Nanobody mutants against MraZ

Target, the transcriptional regulator MraZ from Candidatus Sneabacter namystus: MLQNLFLSTYTNSIDKKGRISVPANFRNMINKESQHLIACPSIKNSCVEVYDDVRLETISNAVKALPPYSAERDAFETVIMGEATMLSIDGEGRVILPKHFLQYAKINTKATFIGKGTTFEIWNPDELNAYMSKAKQIAKKNLSILKNT

Starting nanobody (VHH): QVKLEESGGGLVQAGGSLRLSCAASERRVSRYPMAWFRQAPGAEREFVAVITHTGAFKYYADSVKGRFTISRDNAKVTVYLQMNNLKREDTAVYFCAVLTEFTFGNILRGAAYWGQGTQVTVSS

A model of the two together, with the target as the first chain:
């Protein structure tokens, strides 16, 4: 039976050039007329975050609301403006991930796509499983604590 | 073939303003990011500003932030550069480009089609 995973996930193979199919559901979430994705190394995790240009504008505006010259603002501007990359979607719905993104996310022959509403992330499958296992253990411990209270 | 035609260059006094236009020959250009670059005499071509295909996101070189504004009209398949408070250092040939793939840290590498350029000269 179909189930609604708390993370909508798709795992695809990636070739030596870094080419990988973007799930159709995720392409539709970005922009039906778009030929491009904006991708950036995640600040939080060893993964690649993917946006459309509207979401990038939202992020840029939020960063501009931080105090001028603050360390937070400088860090976000450095990561986003220095690392963010416009990628082309080919006629078969594939993108080529830059090698330094693959290295950052520790992606080798497979990558897992995770939907987050108007954005998604691209992970090494094993790294994602480890992240999710840790989160489940924390949730399990908290459930036990509540039962004992 | 995609052709890009810049216009609006000329001679202007320091502190003055100019508005550059770049019209594309093909409708499909409206689906791509577009950028302005400039090249001063004896210098390498440098990035000035970029705008995404929808116009929702714009990004500028530090040297022109707050003085230059990039915009586009996709119905006319035209990108604009409004240049205010011009300085002598802004003297250059300005080039319009259509971009494909690029990193925001190195936008020049993404330029696929170039215009012939328009001269901007800022007098003291």
């Amino acid at each position: 039976m179909l189930q609604n995973l708390f993370l909508s996930t798709y795992t695809n193979s990636i070739d030596k050039k870094g080419r990988i199919s973007v799930p159709a559901n995720f392409r539709n979430m970005i922009n039906k007329e778009s030929q491009h994705l904006i991708a950036c190394p995640s600040i939080k995790n060893s993964c690649v975050e993917v946006y459309d240009d509207v979401r990038l504008e939202t992020i840029s505006n939020a960063v501009k609301a931080l105090p001028p010259y603050s360390a937070e603002r400088d860090a976000f501007e450095t990561v986003i403006m220095g690392e963010a990359t416009m990628l082309s979607i080919d006629g078969e719905g594939r993108v080529i991930l830059p090698k330094h993104f693959l290295q950052y996310a520790k992606i080798n022959t497979k990558a897992t796509f995770i939907g987050k509403g108007t954005t998604f992330e691209i992970w090494n499958p094993d790294e994602l499983n480890a992240y999710m296992s840790k989160a489940k253990q924390i949730a399990k411990k908290n459930l036990s604590i509540l039962k004992n209270t | 073939q995609v052709k890009l035609e810049e216009s609006g260059g000329g001679l202007v006094q320091a502190g003055g303003s100019l508005r550059l236009s770049c019209a594309a020959s093909e409708r499909r250009v409206s689906r791509y990011p577009m950028a302005w670059f400039r090249q001063a005499p004896g210098a390498e071509r440098e990035f000035v500003a970029v705008i995404t295909h929808t116009g929702a996101f714009k990004y500028y070189a530090d040297s022109v932030k707050g003085r230059f504004t990039i915009s586009r009209d996709n119905a006319k398949v035209t990108v604009y550069l409004q240049m205010n408070n011009l300085k002598r250092e802004d003297t250059a040939v300005y080039f319009c480009a259509v971009l494909t793939e690029f990193t925001f840290g190195n936008i020049l590498r993404g330029a696929a089609y170039w215009g012939q350029g328009t001269q901007v000269t800022v007098s003291s």

The site spans a strand around target M86, helical residues including D53, L56 and M81, and the region around H36. The nanobody's CDR3 pairs backbone to backbone with target A84 and M86, while CDR2 lies against the helix carrying target D53. Numbering is sequential along each chain, not an antibody scheme, and residues not marked as the target's belong to the nanobody. All structures and binding outcomes here are computed, not measured.

Mutant 1. The predicted effect of G to Q at position 55 is much weaker binding than the starting design, which remains the running best. G55, in CDR2, has no steady target contact, yet the mutant yields no reliable pose. Lost contacts cannot explain this; the loop may need a backbone shape that glycine adopts most easily.

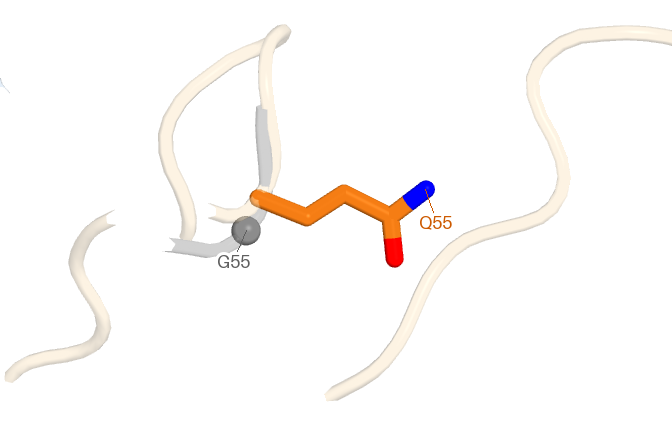
G to Q at position 55, with no target residue near enough to draw; close-ups show old side chains in gray, new ones in orange and target residues in blue. Dashes in these pictures mark polar contacts in a single prediction; the text goes by what most predictions agree on, which may be fewer bonds.

Mutant 2. With E to Y at position 101 and F to V at position 104, both in CDR3, the nanobody is predicted to bind far worse. E101 rests against target L87 and S88 and hydrogen-bonds to the latter's backbone, while F104 packs against target L56, M81 and A84. The mutant has no dependable placement. Losing either the carboxylate or the ring could be responsible.

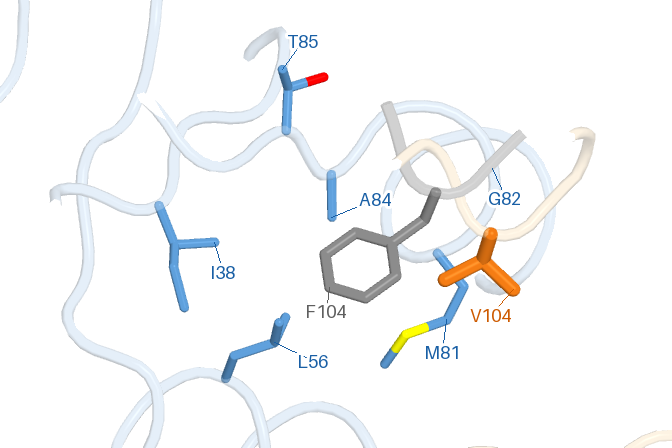
F to V at position 104, with target L56, M81 and A84.

Mutant 3. Calculations indicate that Y to F at position 59 with T to W at position 100 strongly disfavors the complex. Y59, in CDR2, leans on target M81, and T100, in CDR3, only grazes target H36, M86 and S88. No convincing complex forms. Tryptophan's bulk is a plausible cause, but the lost tyrosine hydroxyl is not tested separately.

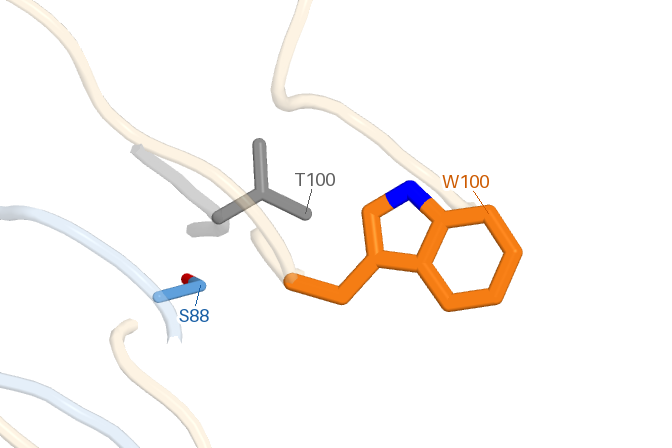
T to W at position 100, with target S88.

Mutant 4. Given Y to T at position 59 alone, the nanobody is expected to hold the target much more loosely. The model no longer settles on a pose. Threonine is short and partly polar, so it probably cannot replace the ring's packing against target M81.

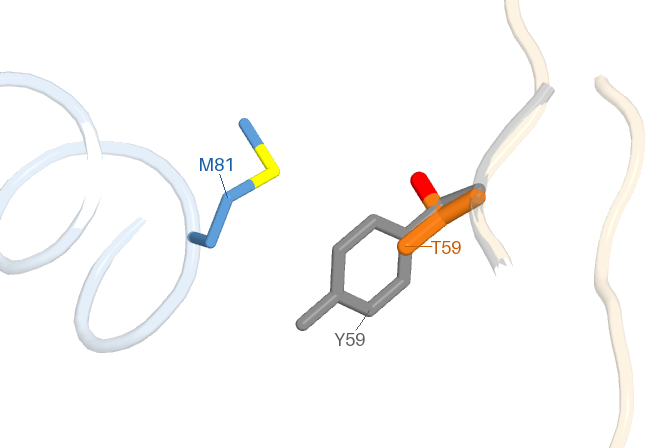
Y to T at position 59, overlaid on the earlier pose, with target M81.

Mutant 5. The prediction is that R to T at position 28 with T to N at position 100 strengthens binding, and this pair becomes the running best. Position 28, in CDR1, has no steady contact before or after. N100 hydrogen-bonds to target H36, which threonine only brushed. An amide suits a histidine partner and may explain the gain, although neither mutation is tested alone.

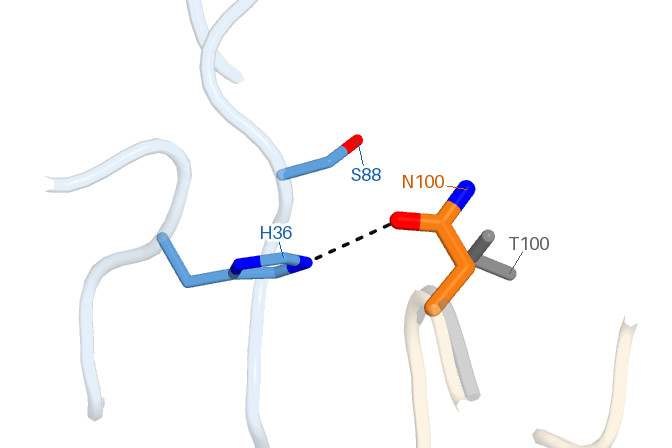
T to N at position 100, with target H36 and S88.

Mutant 6. The computed effect of F to I at position 104 is far weaker binding, and the mutation is dropped. F104 covers target L56, M81 and A84 while its backbone hydrogen-bonds to that alanine. Isoleucine is also hydrophobic, but gives no trustworthy pose. Like valine in mutant 2, it is smaller and branches near the backbone, suggesting that this patch needs the ring's reach and shape.

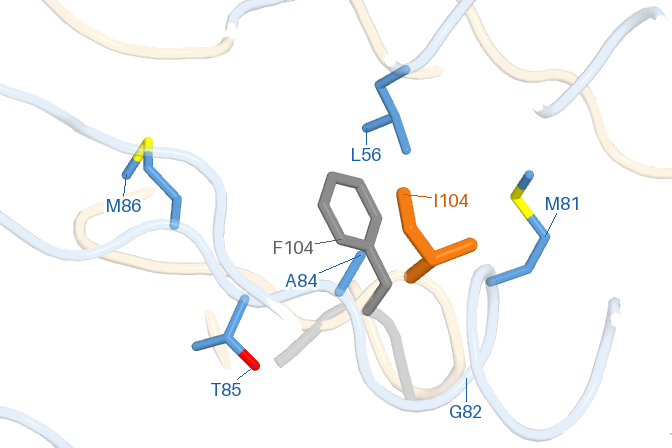
F to I at position 104, with target L56, M81, A84 and M86.

Mutant 7. For F to V at position 102, the modelled interface binds far worse. F102, in CDR3, both pairs with the backbone of target M86 and packs against that residue. Valine could in principle keep the backbone bond, so the uncertain pose points to the ring's cover of the methionine as important.

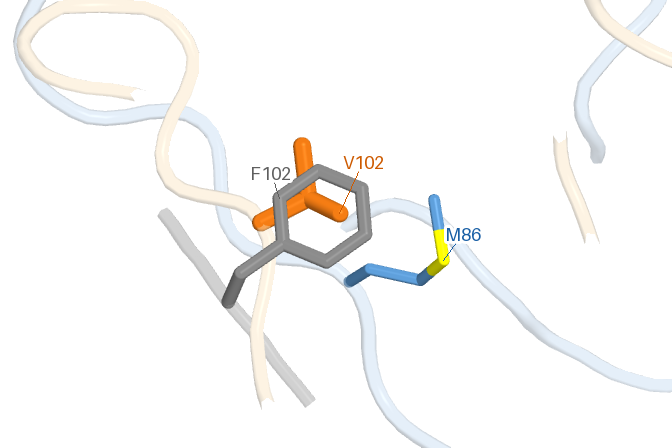
F to V at position 102, with target M86.

Mutant 8. Calculations indicate that F to Q at position 57 heavily disfavors complex formation. F57, in CDR2, lies across target D53, L56, E57 and M81. Glutamine might seem a match for the acidic residues, but finds no clear binding position. The ring's contact with nonpolar surface probably matters more.

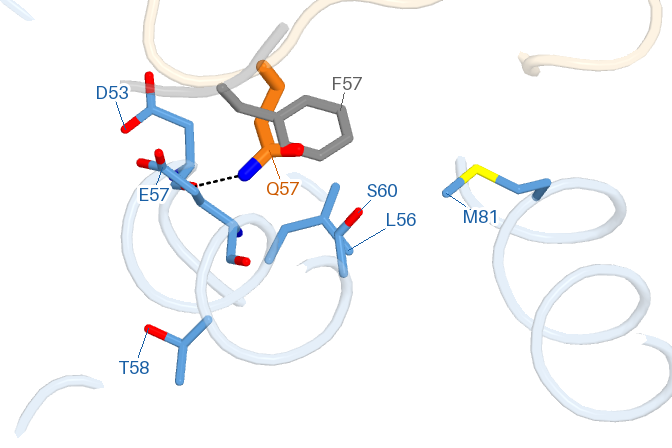
F to Q at position 57, with target D53, L56, E57 and M81.

Mutant 9. Carrying P to L at position 33 and T to Q at position 54, the nanobody is predicted to bind much more loosely. P33, in CDR1, sits against target M86, and T54, in CDR2, hydrogen-bonds to target D53. The mutant cannot be placed with confidence. Leucine gives up proline's rigidity and glutamine moves the hydrogen-bond donor farther out; either could be the cause.

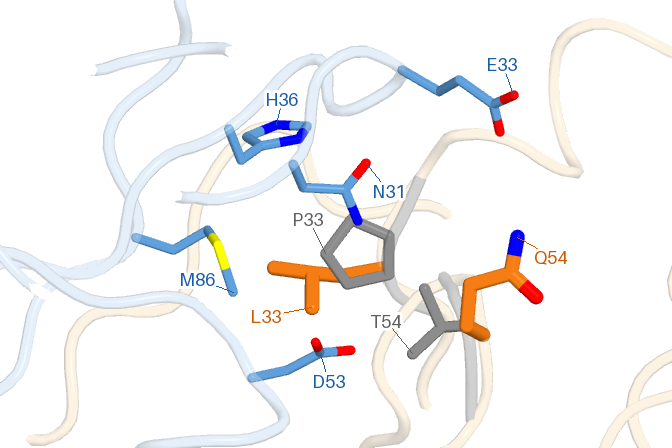
P to L at position 33 and T to Q at position 54, overlaid on the earlier pose, with target H36, D53 and M86.

Mutant 10. F to N at position 57 is expected to weaken binding greatly. As with glutamine, no credible pose remains. Neither amide offers a broad nonpolar face, which supports the idea that the phenylalanine's packing on target L56 and its neighbors is needed.

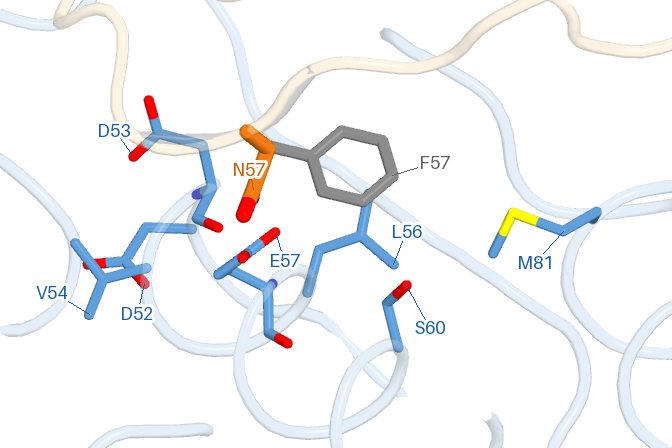
F to N at position 57, overlaid on the earlier pose, with target D53, L56, E57 and M81.

Mutant 11. The predicted effect of T to F at position 103 is a large loss of binding. T103, in CDR3, touches target E83 and hydrogen-bonds to target T85. Phenylalanine has no hydroxyl and may crowd this polar spot beside the paired backbones. Its placement is too uncertain to tell.

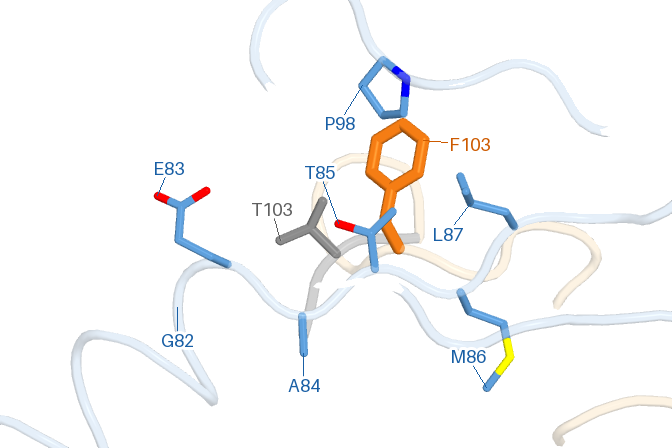
T to F at position 103, overlaid on the earlier pose, with target E83, A84 and T85.

Mutant 12. For G to K at position 55, the interface is computed to bind far worse. The glycine still has no steady partner, and lysine gives no reliable complex despite the acidic target helix nearby. Loop geometry is again a likelier explanation than any contact.

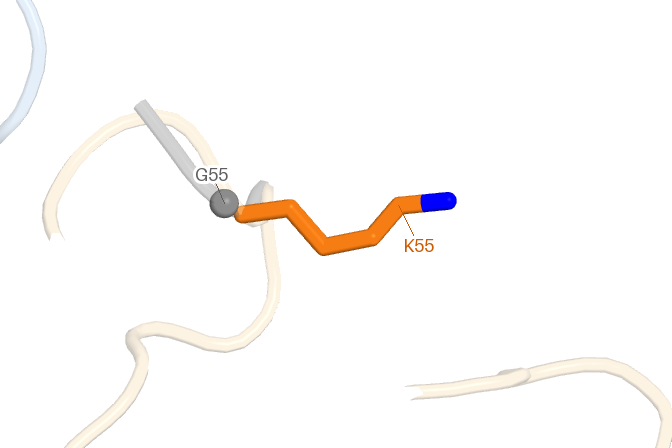
G to K at position 55, with no target residue near enough to draw.

Mutant 13. Calculations indicate that T to S at position 54 favors complex formation, and it joins the running best. Serine keeps the hydrogen bond to target D53 while shedding a methyl group. Elsewhere, Y32 now packs against target Q35, and H53 touches and hydrogen-bonds to target N31. The smaller side chain may let the loops settle closer.

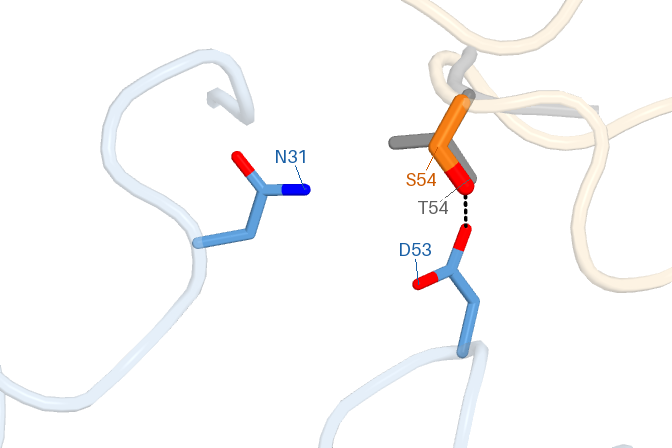
T to S at position 54, with target N31 and D53.

Mutant 14. With G to Q at position 55, now next to S54, the nanobody is predicted to bind much more loosely. G55 just brushes target D53 in the running best, and the mutant has no settled pose. The apparent need for glycine survives the change next door.

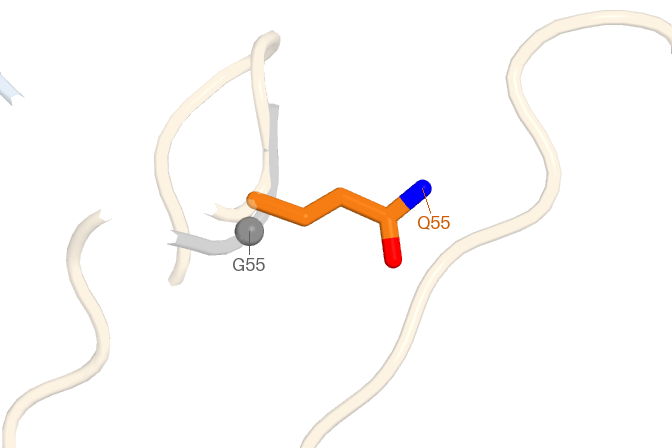
G to Q at position 55, with no target residue in drawing range.

Mutant 15. The prediction is that Y to L at position 59 strengthens binding, and the running best takes it on. Leucine packs against target M81, as tyrosine does, so the contacts alone do not explain the gain. Together with mutant 4, it suggests that the methionine needs a nonpolar partner with enough reach, not necessarily an aromatic one.

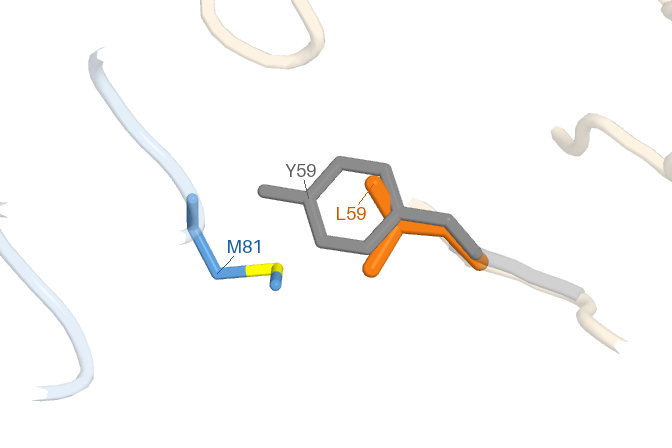
Y to L at position 59, with target M81.

Mutant 16. The expected effect of L to V at position 59 with F to W at position 102 is much weaker binding. The original residues pack against target M81 and M86 respectively, and the mutant has no dependable pose. Valine may be too short, as threonine seems to be, or tryptophan too large beside the strand. The pair does not separate these possibilities.

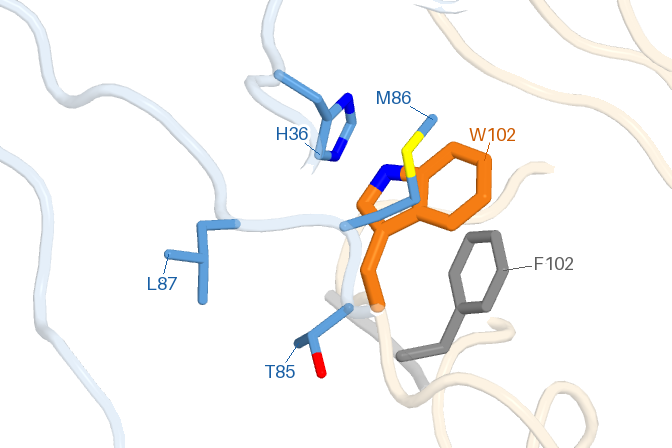
F to W at position 102, overlaid on the earlier pose, with target H36, T85, M86 and L87.

Mutant 17. For F to E at position 57 with F to D at position 102, the predicted interface is far worse, with no convincing placement. F57 now rests on target L56 and E57, and F102 on target M86. Both mutations put charge against nonpolar surface, and the new glutamate may also repel target E57. Their separate effects are unknown.

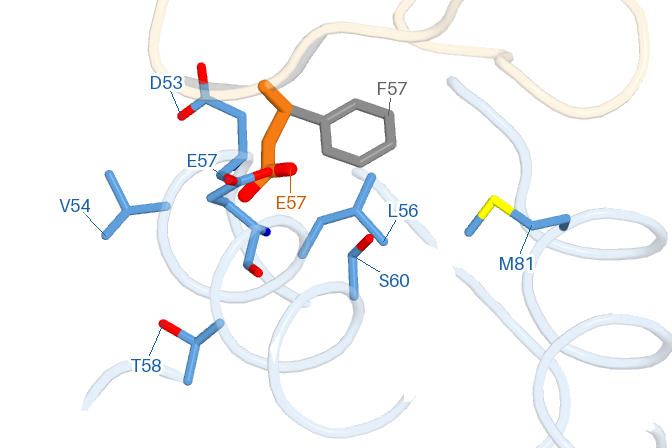
F to E at position 57, overlaid on the earlier pose, with target D53, L56 and E57.

Mutant 18. Calculations indicate that T to D at position 52 with L to M at position 99 strongly disfavors the complex. T52, in CDR2, packs against and hydrogen-bonds to target D53, whereas L99, in CDR3, only skims target H36. No reliable pose emerges. Replacing a hydrogen-bond donor with a like charge opposite the aspartate is the likelier problem, though the methionine may contribute.

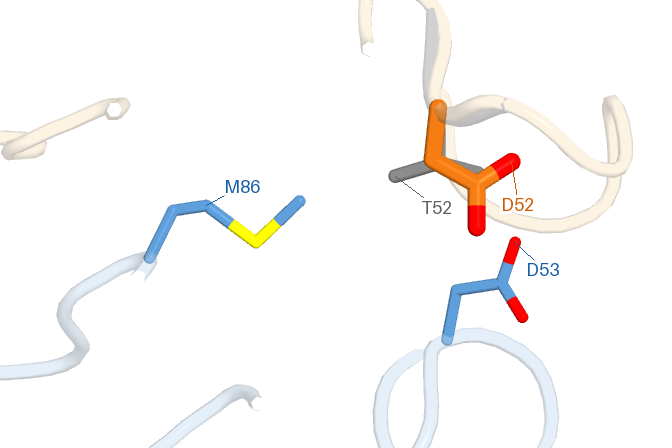
T to D at position 52, overlaid on the earlier pose, with target D53 and M86.

The overall best is mutant 15, which carries T28, S54, L59 and N100. It has a confidently modelled interface and is predicted to bind far better than the start.

Final sequence: QVKLEESGGGLVQAGGSLRLSCAASERTVSRYPMAWFRQAPGAEREFVAVITHSGAFKLYADSVKGRFTISRDNAKVTVYLQMNNLKREDTAVYFCAVLNEFTFGNILRGAAYWGQGTQVTVSS

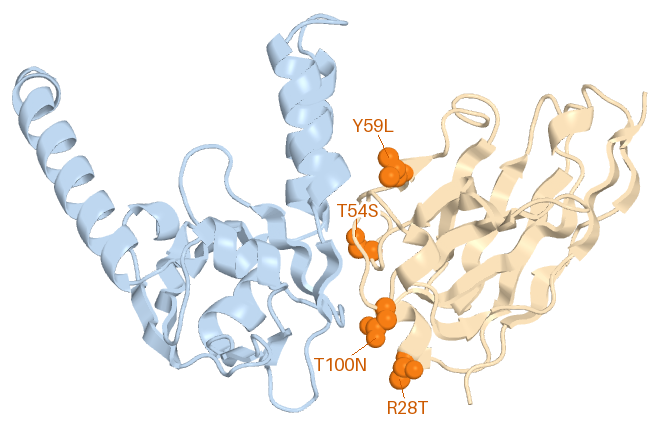
The whole final complex, with the target in pale blue, the nanobody in pale orange and side chains that differ from the start as orange spheres.

Against MraZ, the predictions favor a CDR3 whose backbone hydrogen-bonds to target M81, A84 and M86, supported by nonpolar packing. That means phenylalanine at 102 on target M86, at 104 on target L56, A84 and M86, and at 57 on target L56 and E57, plus leucine at 59 on target M81.

Around this core they favor small hydroxyl side chains, T52 and S54, facing target D53, and T103 against target T85. Less directly tested are N100 bonding to target H36, E101 bonding to target S88, P33 against target H36 and M86, and R31, which forms a salt bridge with target E33 in the final model.

The predictions argue against replacing G55, against smaller or polar substitutes for the three phenylalanines, against a short branched residue at 59 and against a bulky ring at 103. Tryptophan at 100 or 102 and an acid at 52 also look unfavorable, though each appears only alongside another mutation.